# Comparing antibody Fv mutants against a Pseudomonas carrier domain-containing protein

The target is a carrier domain-containing protein from Pseudomonas: MKEQILGIIYNAIENENHSLAQPISLEKGENTALYGVGGVLDSMSLVSIVIDVEQMIEEQLGVKMTLVNDSAMSPKRSPFQSVNTFANYILELNAQVSHGR

The starting Fv, with its heavy chain (HC) and light chain (LC) each numbered sequentially: VH: QVQLVQSGAEVKKPGASVKVSCKGSGYTFTDQKIHWVRQAPGQRLEWIGEIFPKYAKPKYNQKFKGRVTLTVDISASTAYMELSSLRSEDTAVYYCARLLTGDHPGLDIWGQGTLVTVSS VL: DVVMTQSPLSLPVTPGEPASISCRSSQSLPRFLGALFLNWYLQKPGQSPQLLIYGASNRASGVPDRFSGSGSGTDFTLKISRVEAEDVGVYYCMQFLRLPFTFGQGTKVEIK

Here is the predicted structure of the unmutated complex.
């Protein structure tokens, strides 16, 4: 599951790189910084990536997730600080949907 | 003073192409995306697409993909929109607009508009 | 596509009185990392559109404080506390979150 989610996130980043002021290098893999400390994305670029990931998850995994939502409150508390924190956030949401109890 | 200055009005026949230019001045042209928006007579504004001059990479409204091409000439600080296979429904004023970057995006500077008339 | 629906489409006003314009989106436009991706534009007669409000509630540079924006989710409002003659034109809301970016139909404000 996490490897599929990482692949989806990497693909979304690569698609967005052509629209970024500073393209994101994926050399650091899941330690790649995105938003906040060490990250280069502004909120508009981040939201574009996150929306692409929502679509790819639905297409490839059959799961409808809303990743752009009101629960993402501040840059310092954001699950979008790195690829790894983003992937773990998706895994947490998927576990909640699966166990809706 | 930040400005976007567009090319003049065009009259075209159905099936032709049109290329509208948008020259930016008073800011670093490669730092800001350029958006294209049109307005047919009496209709709402309609988003066509965007281009980031630094990488010359466009994004398109799917409605226009295949007929619209967005390009830039960085040395001239000029963006271009080319629309092919023109129809009477393409008669509109075409605007370029600069995206204000940051956490609160908005189209803060607009060109004066270019009327494209498609008539037989 | 996210459909933006404005009400009213025509708004005749008496100078000095308030005006209110509603904008509803077909999908939620949530606050994401502190940002709302809803803008308001004014197109005065014979002119290009101009940015009025960004982030649903922030006035663009040079916009008088009689203009205010509010709202969240699917419901957004632009208010003019005291309409002046220079405020005539067509007001558009725009969502700037999901491609393609989309505008409302416009609300024509005119002096009666």
């Amino acid at each position: 599951m996490k490897e599929q989610i990482l692949g989806i996130i990497y693909n979304a980043i690569e698609n967005e790189n052509h629209s970024l002021a500073q393209p994101i290098s994926l050399e650091k893999g899941e330690n790649t910084a995105l938003y906040g400390v060490g990250g280069v994305l502004d909120s508009m670029s981040l939201v574009s990536i996150v929306i692409d990931v929502e679509q790819m998850i639905e297409e490839q995994l059959g799961v409808k997730m809303t990743l752009v939502n009101d629960s993402a409150m501040s840059p310092k508390r954001s699950p979008f600080q790195s690829v790894n924190t983003f992937a773990n956030y998706i895994l947490e949401l998927n576990a909640q949907v699966s166990h809706g109890r | 003073q930040v400005q976007l200055v567009q090319s003049g009005a065009e009259v075209k026949k159905p099936g032709a192409s049109v290329k509208v230019s948008c020259k930016g001045s008073g800011y670093t042209f490669t730092d800001q995306k350029i958006h294209w928006v049109r307005q047919a007579p009496g209709q709402r504004l309609e988003w066509i697409g965007e281009i980031f001059p630094k990488y010359a990479k466009p994004k398109y409204n799917q409605k226009f993909k295949g007929r619209v091409t967005l390009t830039v000439d960085i040395s001239a600080s000029t963006a271009y929109m080319e629309l092919s296979s023109l129809r009477s429904e393409d008669t509109a004023v075409y605007y370029c607009a600069r995206l204000l970057t940051g956490d609160h995006p908005g189209l803060d500077i607009w060109g004066q508009g270019t009327l494209v008339t498609v008539s037989s | 596509d996210v459909v933006m629906t404005q009400s009213p489409l025509s708004l005749p006003v008496t100078p000095g009185e308030p005006a209110s314009i509603s904008c509803r989106s077909s999908q939620s436009l949530p606050r994401f990392l502190g940002a709302l991706f809803l803008n308001w534009y004014l197109q005065k007669p014979g002119q290009s559109p101009q940015l009025l409000i960004y982030g649903a509630s922030n006035r663009a540079s040079g916009v008088p404080d009689r203009f205010s924006g509010s709202g969240s989710g699917t419901d957004f409002t632009l208010k003019i506390s005291r309409v002046e003659a220079e405020d005539v034109g067509v007001y558009y809301c725009m969502q700037f979150l999901r491609l393609p970016f989309t505008f409302g139909q416009g609300t024509k404000v005119e002096i009666k």

Every complex described here is a computed model, and every binding outcome is a prediction drawn from those models, not a measurement.

## HC T101→S

The starting Fv is our first reference. This mutant removes a methyl group from HC T101, a CDR-H3 residue that only grazes target D42.

With HC T101→S, predicted binding is essentially unaffected. The serine has no lasting contact with the target, which suggests that the methyl contributes little. The reference keeps threonine.

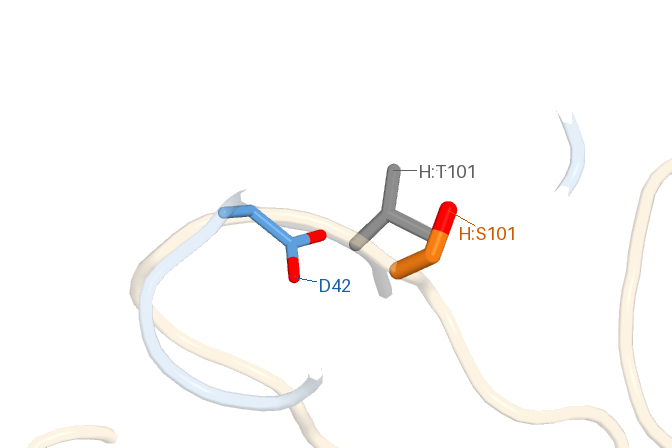
HC T101→S beside target D42, with the old side chain in gray, the new one in orange and the target in blue. Here and below, any dashes link polar atoms that lie close in one sampled model; the text counts only contacts that most of the models share.

## LC F37→I

LC F37, in CDR-L1, rests its ring against S43, M44 and V47 on a target helix.

The binder carrying LC F37→I is predicted to underperform the reference. Its placement on the target is too uncertain to assign new contacts. Isoleucine is also hydrophobic, but its shorter, branched shape probably cannot cover the surface that a flat ring does. Phenylalanine stays.

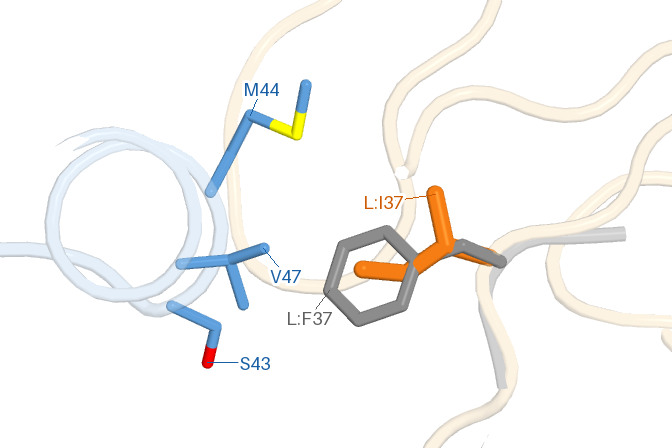
LC F37→I with target S43, M44 and V47.

## LC R31→K

LC R31, also in CDR-L1, uses its backbone to hydrogen-bond to target D70.

If LC R31→K is made, binding is likely to be comparable. Lysine preserves both the backbone bond and the positive charge near acidic D70, which may be why it is tolerated. Elsewhere, HC K59 gains a hydrogen bond to target S48, while packing is lost between HC K33 and target S19, and between LC L97 and R98 and target I51. The reference is unchanged.

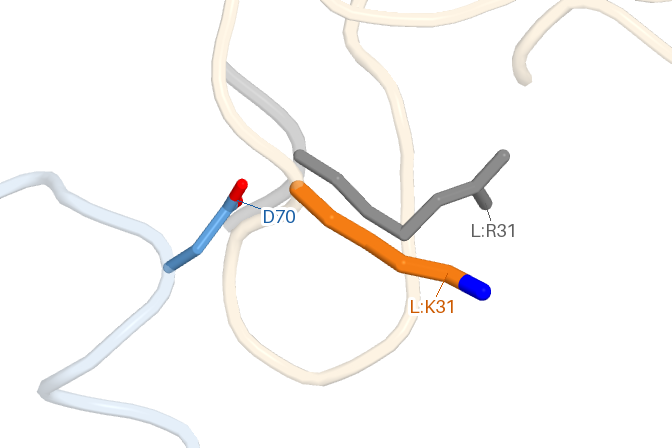
LC R31→K with target D70.

## HC K33→N + LC R31→Q

HC K33, in CDR-H1, lies against target S19, and LC R31 makes its backbone bond to target D70. Both mutations replace a positive side chain with a neutral amide.

For this pair, predicted binding suffers. The model offers no dependable arrangement of the complex. Lost charge or the shorter reach of asparagine could be responsible, but we cannot separate the two mutations. Neither is kept.

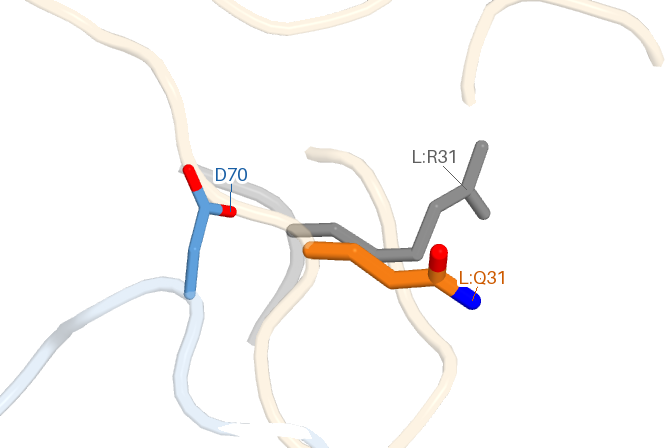
LC R31→Q with target D70.

## LC P30→I

LC P30, in CDR-L1, nestles against the target loop formed by V68, N69 and D70.

Here the binder carries LC P30→I and is expected to bind less well than the reference. No reliable contacts can be read from its model. Proline restricts the backbone, so a plausible explanation is that isoleucine loosens the shape of CDR-L1 while adding bulk. Proline remains.

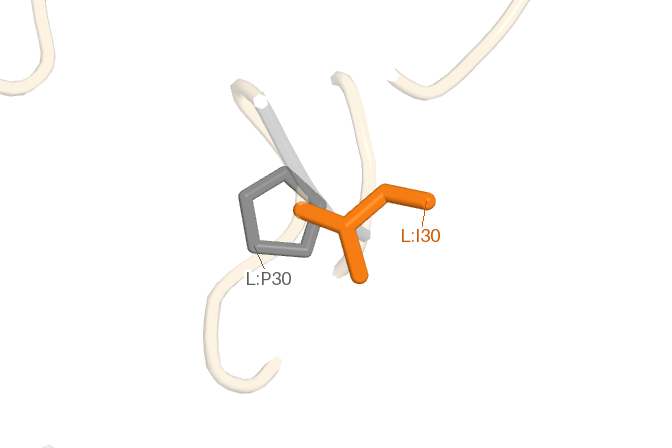
LC P30→I, with the old binder superimposed on the new pose.

## LC R31→G

This mutant removes the side chain of LC R31, whose hydrogen bond to target D70 comes from the main chain.

If LC R31→G is made, binding is likely to be poorer, and the bound geometry is uncertain. Glycine could in principle form the same bond, but it adds flexibility and removes a charge. Since lysine is tolerated, a long, positive side chain may help hold the loop beside D70. The reference retains arginine.

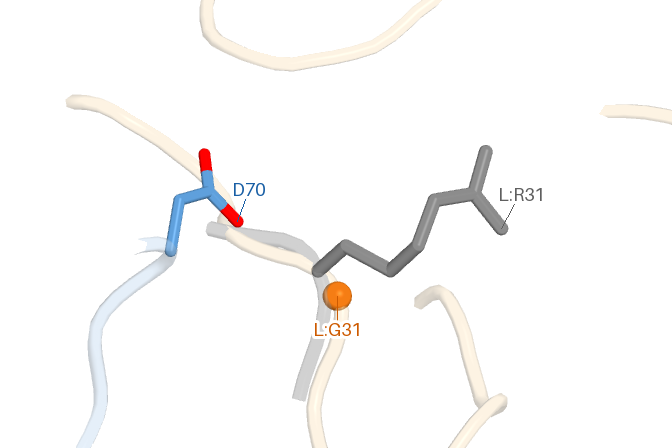
LC R31→G with target D70.

## HC Q32→Y + LC L99→R

Neither HC Q32, in CDR-H1, nor LC L99, in CDR-L3, touches the target consistently.

With these mutations, predicted binding improves. HC Y32 still has no regular partner, while LC R99 just reaches target S48. LC L33 loses its packing against target F80, as does LC F101 against target M44. A long, polar arginine may suit the surroundings of S48 better than leucine, but the contacts do not really explain the gain, and neither mutation can take sole credit. The double mutant becomes the reference.

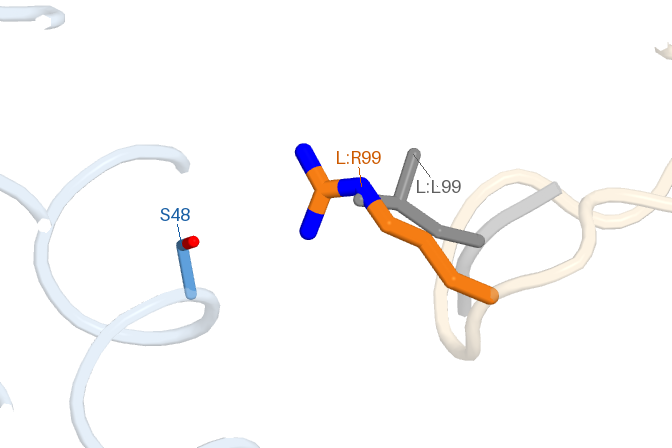
LC L99→R with target S48.

## LC P30→N

In the new reference, LC P30 lies against target V68 and N69. Asparagine offers a polar amide in place of the ring.

The Fv carrying LC P30→N is predicted to fall far short of the reference, and it has no well-defined position on the target. Hydrophobic and polar replacements have now both fared poorly, which points to proline's shape and rigidity as the useful features. The mutation is dropped.

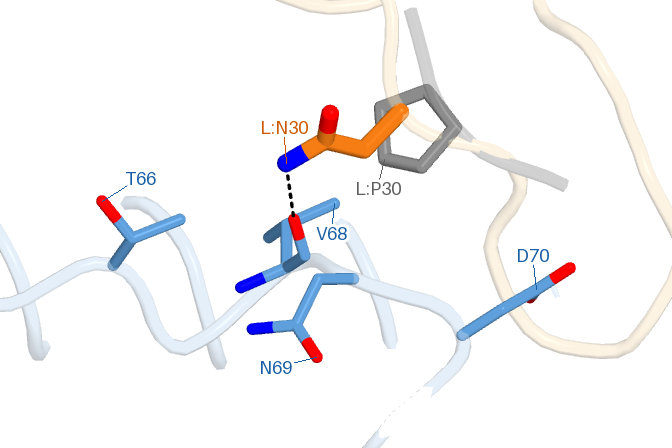
LC P30→N with target T66, V68, N69 and D70.

## HC K57→Y + LC G34→M

HC K57, in CDR-H2, leans on target H18. LC G34, in CDR-L1, has no persistent target contact.

If both mutations are made, binding is likely to be better. HC Y57 also packs against H18, LC M34 finds no steady partner, and LC P30 regains contact with target D70. An aromatic ring may fit the histidine better than lysine does, or methionine may steady CDR-L1, but the pair leaves this open. Both mutations enter the reference.

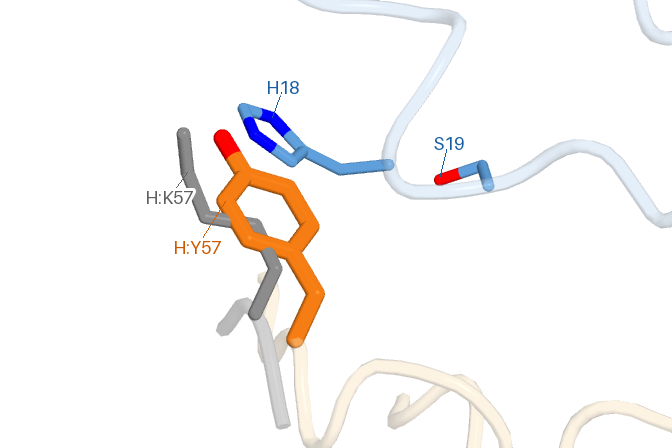
HC K57→Y with target H18 and S19.

## HC Y55→T

HC Y55, nearby in CDR-H2, also sits against target H18 in the current reference.

In the case of HC Y55→T, modelled binding improves. Threonine keeps the packing and adds a hydrogen bond to the backbone of H18. HC K33 now bonds to the backbone of target S19, HC K54 packs against target A21, and HC G102 forms a main-chain hydrogen bond with the backbone of target M44. Packing is lost from HC P105 to target M44 and from LC L97 to target I51.

The smaller residue probably lets the heavy-chain loops settle where they can reach the target's backbone. This mutant is the new reference.

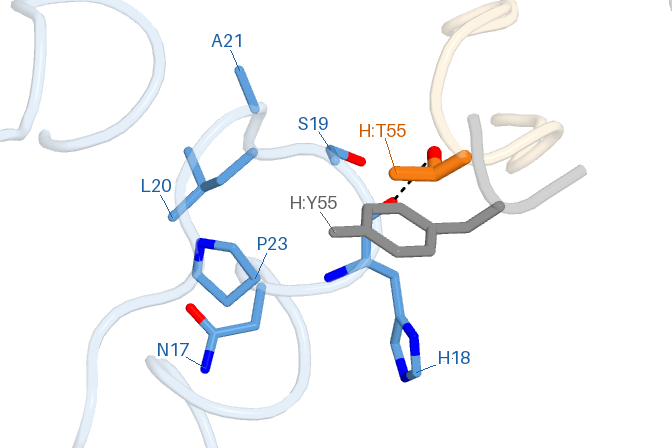
HC Y55→T with target N17, H18, S19, L20, A21 and P23.

## LC L33→G

In this reference, LC L33 of CDR-L1 touches a hydrophobic patch made of target Y35, L46 and F80.

The binder carrying LC L33→G is predicted to outperform the reference. Glycine only brushes target Y35 and M73, so direct contacts do not account for the result. Removing leucine may relieve crowding or allow a more comfortable turn beside LC F32. The mutation is carried forward.

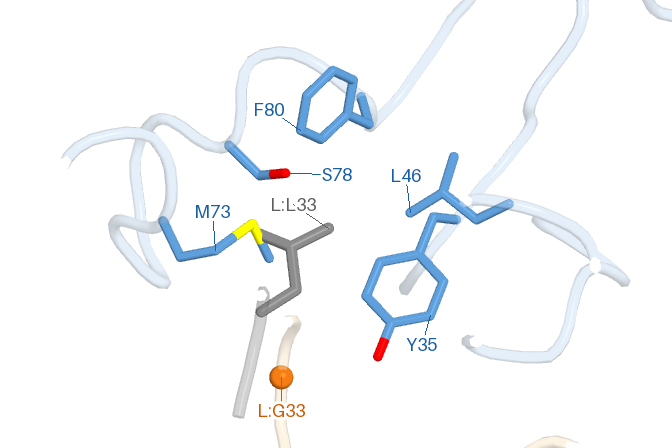
LC L33→G with target Y35, L46, M73, S78 and F80.

## HC L99→R + HC G102→K

Both CDR-H3 residues engage target M44: HC L99 by packing, and HC G102 by a hydrogen bond between backbones.

With this pair, predicted binding suffers severely. HC R99 makes no sustained contact, and HC K102 merely skims M44. HC D103 loses its packing against target D42 and a hydrogen bond to target S43, and HC K33 loses its bond to target S19, although HC P105 returns to M44. Long, charged side chains probably fit badly around the nonpolar methionine, though either mutation could dominate. The reference stands.

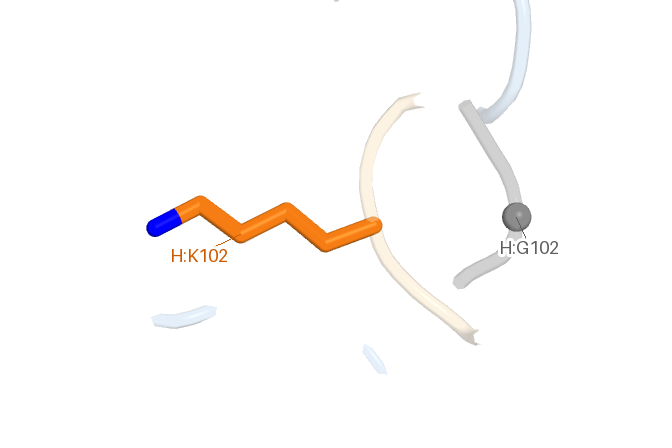
HC G102→K, with the old binder superimposed on the new pose.

## HC Y57→R + LC R99→Y

HC Y57 rests on target H18, and LC R99 by now hydrogen-bonds to target S48.

This double mutant is expected to bind far less well than the reference. HC R57 still packs against H18 and adds a bond to the backbone of target N15, but LC Y99 hardly touches S48. HC K33 loses its bond to target S19, while HC P105 gains contact with target M44. Losing the S48 bond, the ring beside H18, or both may outweigh the new contacts. Neither mutation is adopted.

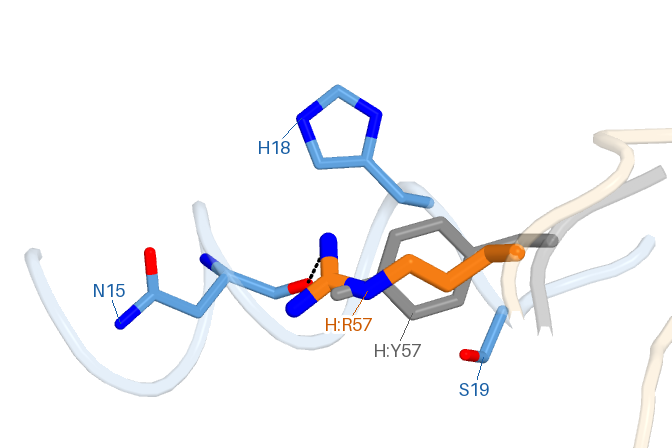
HC Y57→R with target N15, H18 and S19.

## HC T55→H + LC R99→I

HC T55 packs against target H18 and bonds to its backbone, while LC R99 bonds to target S48.

If these mutations are made, binding is likely to be much poorer. HC H55 stays against H18 but bonds to the backbone of target L20 instead, and LC I99 has no stable contact. HC K54 gains a bond to the backbone of target A21, and HC K59 one to target S48.

This mutant and the previous one both remove LC R99, which suggests that the arginine matters, although neither isolates it. A ring at HC 55 may also bring back unwanted bulk. We keep the reference.

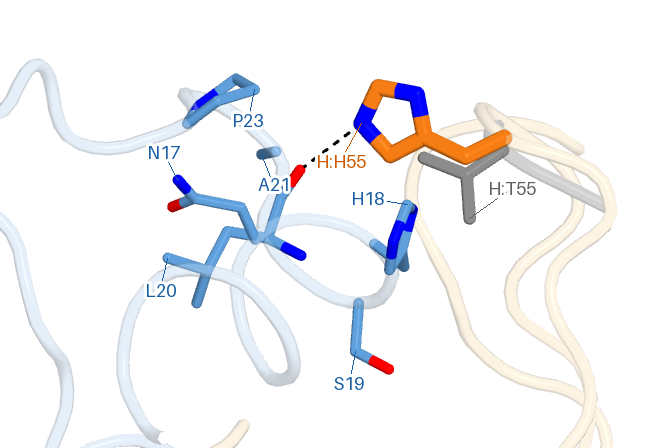
HC T55→H with target N17, H18, S19, L20, A21 and P23.

## LC F96→L + LC F101→Y

In the reference, both of these CDR-L3 phenylalanines press against target M44.

For LC F96→L + LC F101→Y, computed binding suffers. Both replacements still contact M44, but HC G102 loses its backbone bond there, and HC D103 shifts its packing from target D42 to S43. HC P105 gains contact with M44, and HC K54 bonds to the backbone of target A21. A smaller side chain or an added hydroxyl may reshape the pocket around the methionine enough to disturb CDR-H3. Both phenylalanines stay.

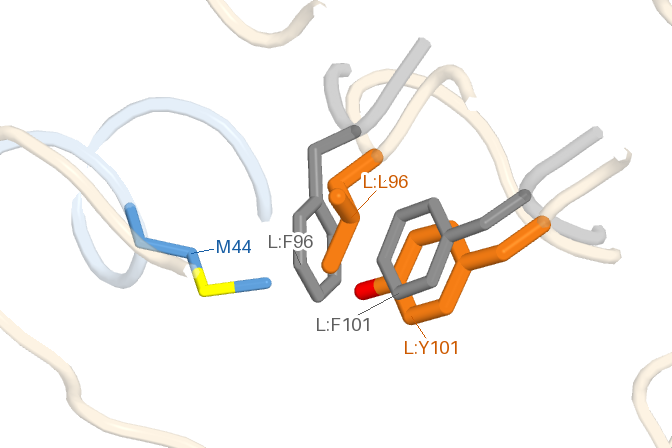
LC F96→L + LC F101→Y with target M44.

## HC Q32→Y + HC Y55→T + HC K57→Y + LC L33→G + LC G34→M + LC L99→R

The highest-ranked design is the reference reached with LC L33→G. It combines all the retained mutations, has a confidently modelled interface, and is predicted to bind far better than the starting Fv.

Its sequence: VH: QVQLVQSGAEVKKPGASVKVSCKGSGYTFTDYKIHWVRQAPGQRLEWIGEIFPKTAYPKYNQKFKGRVTLTVDISASTAYMELSSLRSEDTAVYYCARLLTGDHPGLDIWGQGTLVTVSS VL: DVVMTQSPLSLPVTPGEPASISCRSSQSLPRFGMALFLNWYLQKPGQSPQLLIYGASNRASGVPDRFSGSGSGTDFTLKISRVEAEDVGVYYCMQFLRRPFTFGQGTKVEIK

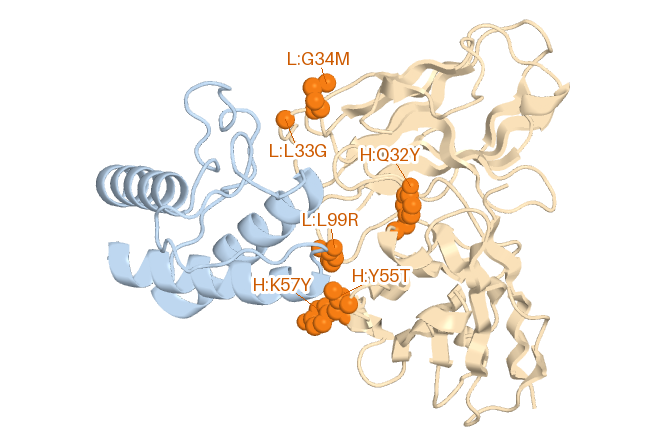
The final complex, with the target in pale blue, the binder in pale orange and the side chains that differ from the start as orange spheres.

## What the predictions favor against this target

Around target M44, the predictions favor a nonpolar pocket built from HC L99 and the rings of LC F37, F96 and F101. Beside it, the small HC G102 bonds to the methionine's backbone, and HC D103 bonds to target S43. Farther along that helix, LC L97 covers target V47, and long, positive side chains suit the polar positions: LC R99 reaches target S48, and LC R98 forms a salt bridge with target E54.

Along target E16 to A21, the favored combination is a small hydrogen-bonding threonine at HC 55 with aromatic packing from HC F52 and Y57. HC K33 bonds to the backbone of target S19, and HC K59 pairs with target E16.

In CDR-L1, the models prefer proline at LC 30 against target V68 to D70, and arginine or lysine at LC 31. LC F32 covers the hydrophobic patch around target L46 and F80, and glycine is preferred to leucine next door at LC 33. HC Y32, HC Y57, LC M34 and LC R99 are supported only by paired mutations, so their individual value is uncertain.

The predictions argue against replacing LC P30, trimming the ring of LC F37 or putting glycine at LC 31. On the evidence of double mutants, they also discourage giving up LC R99, altering the CDR-L3 phenylalanines, and placing bulky, charged side chains around target M44.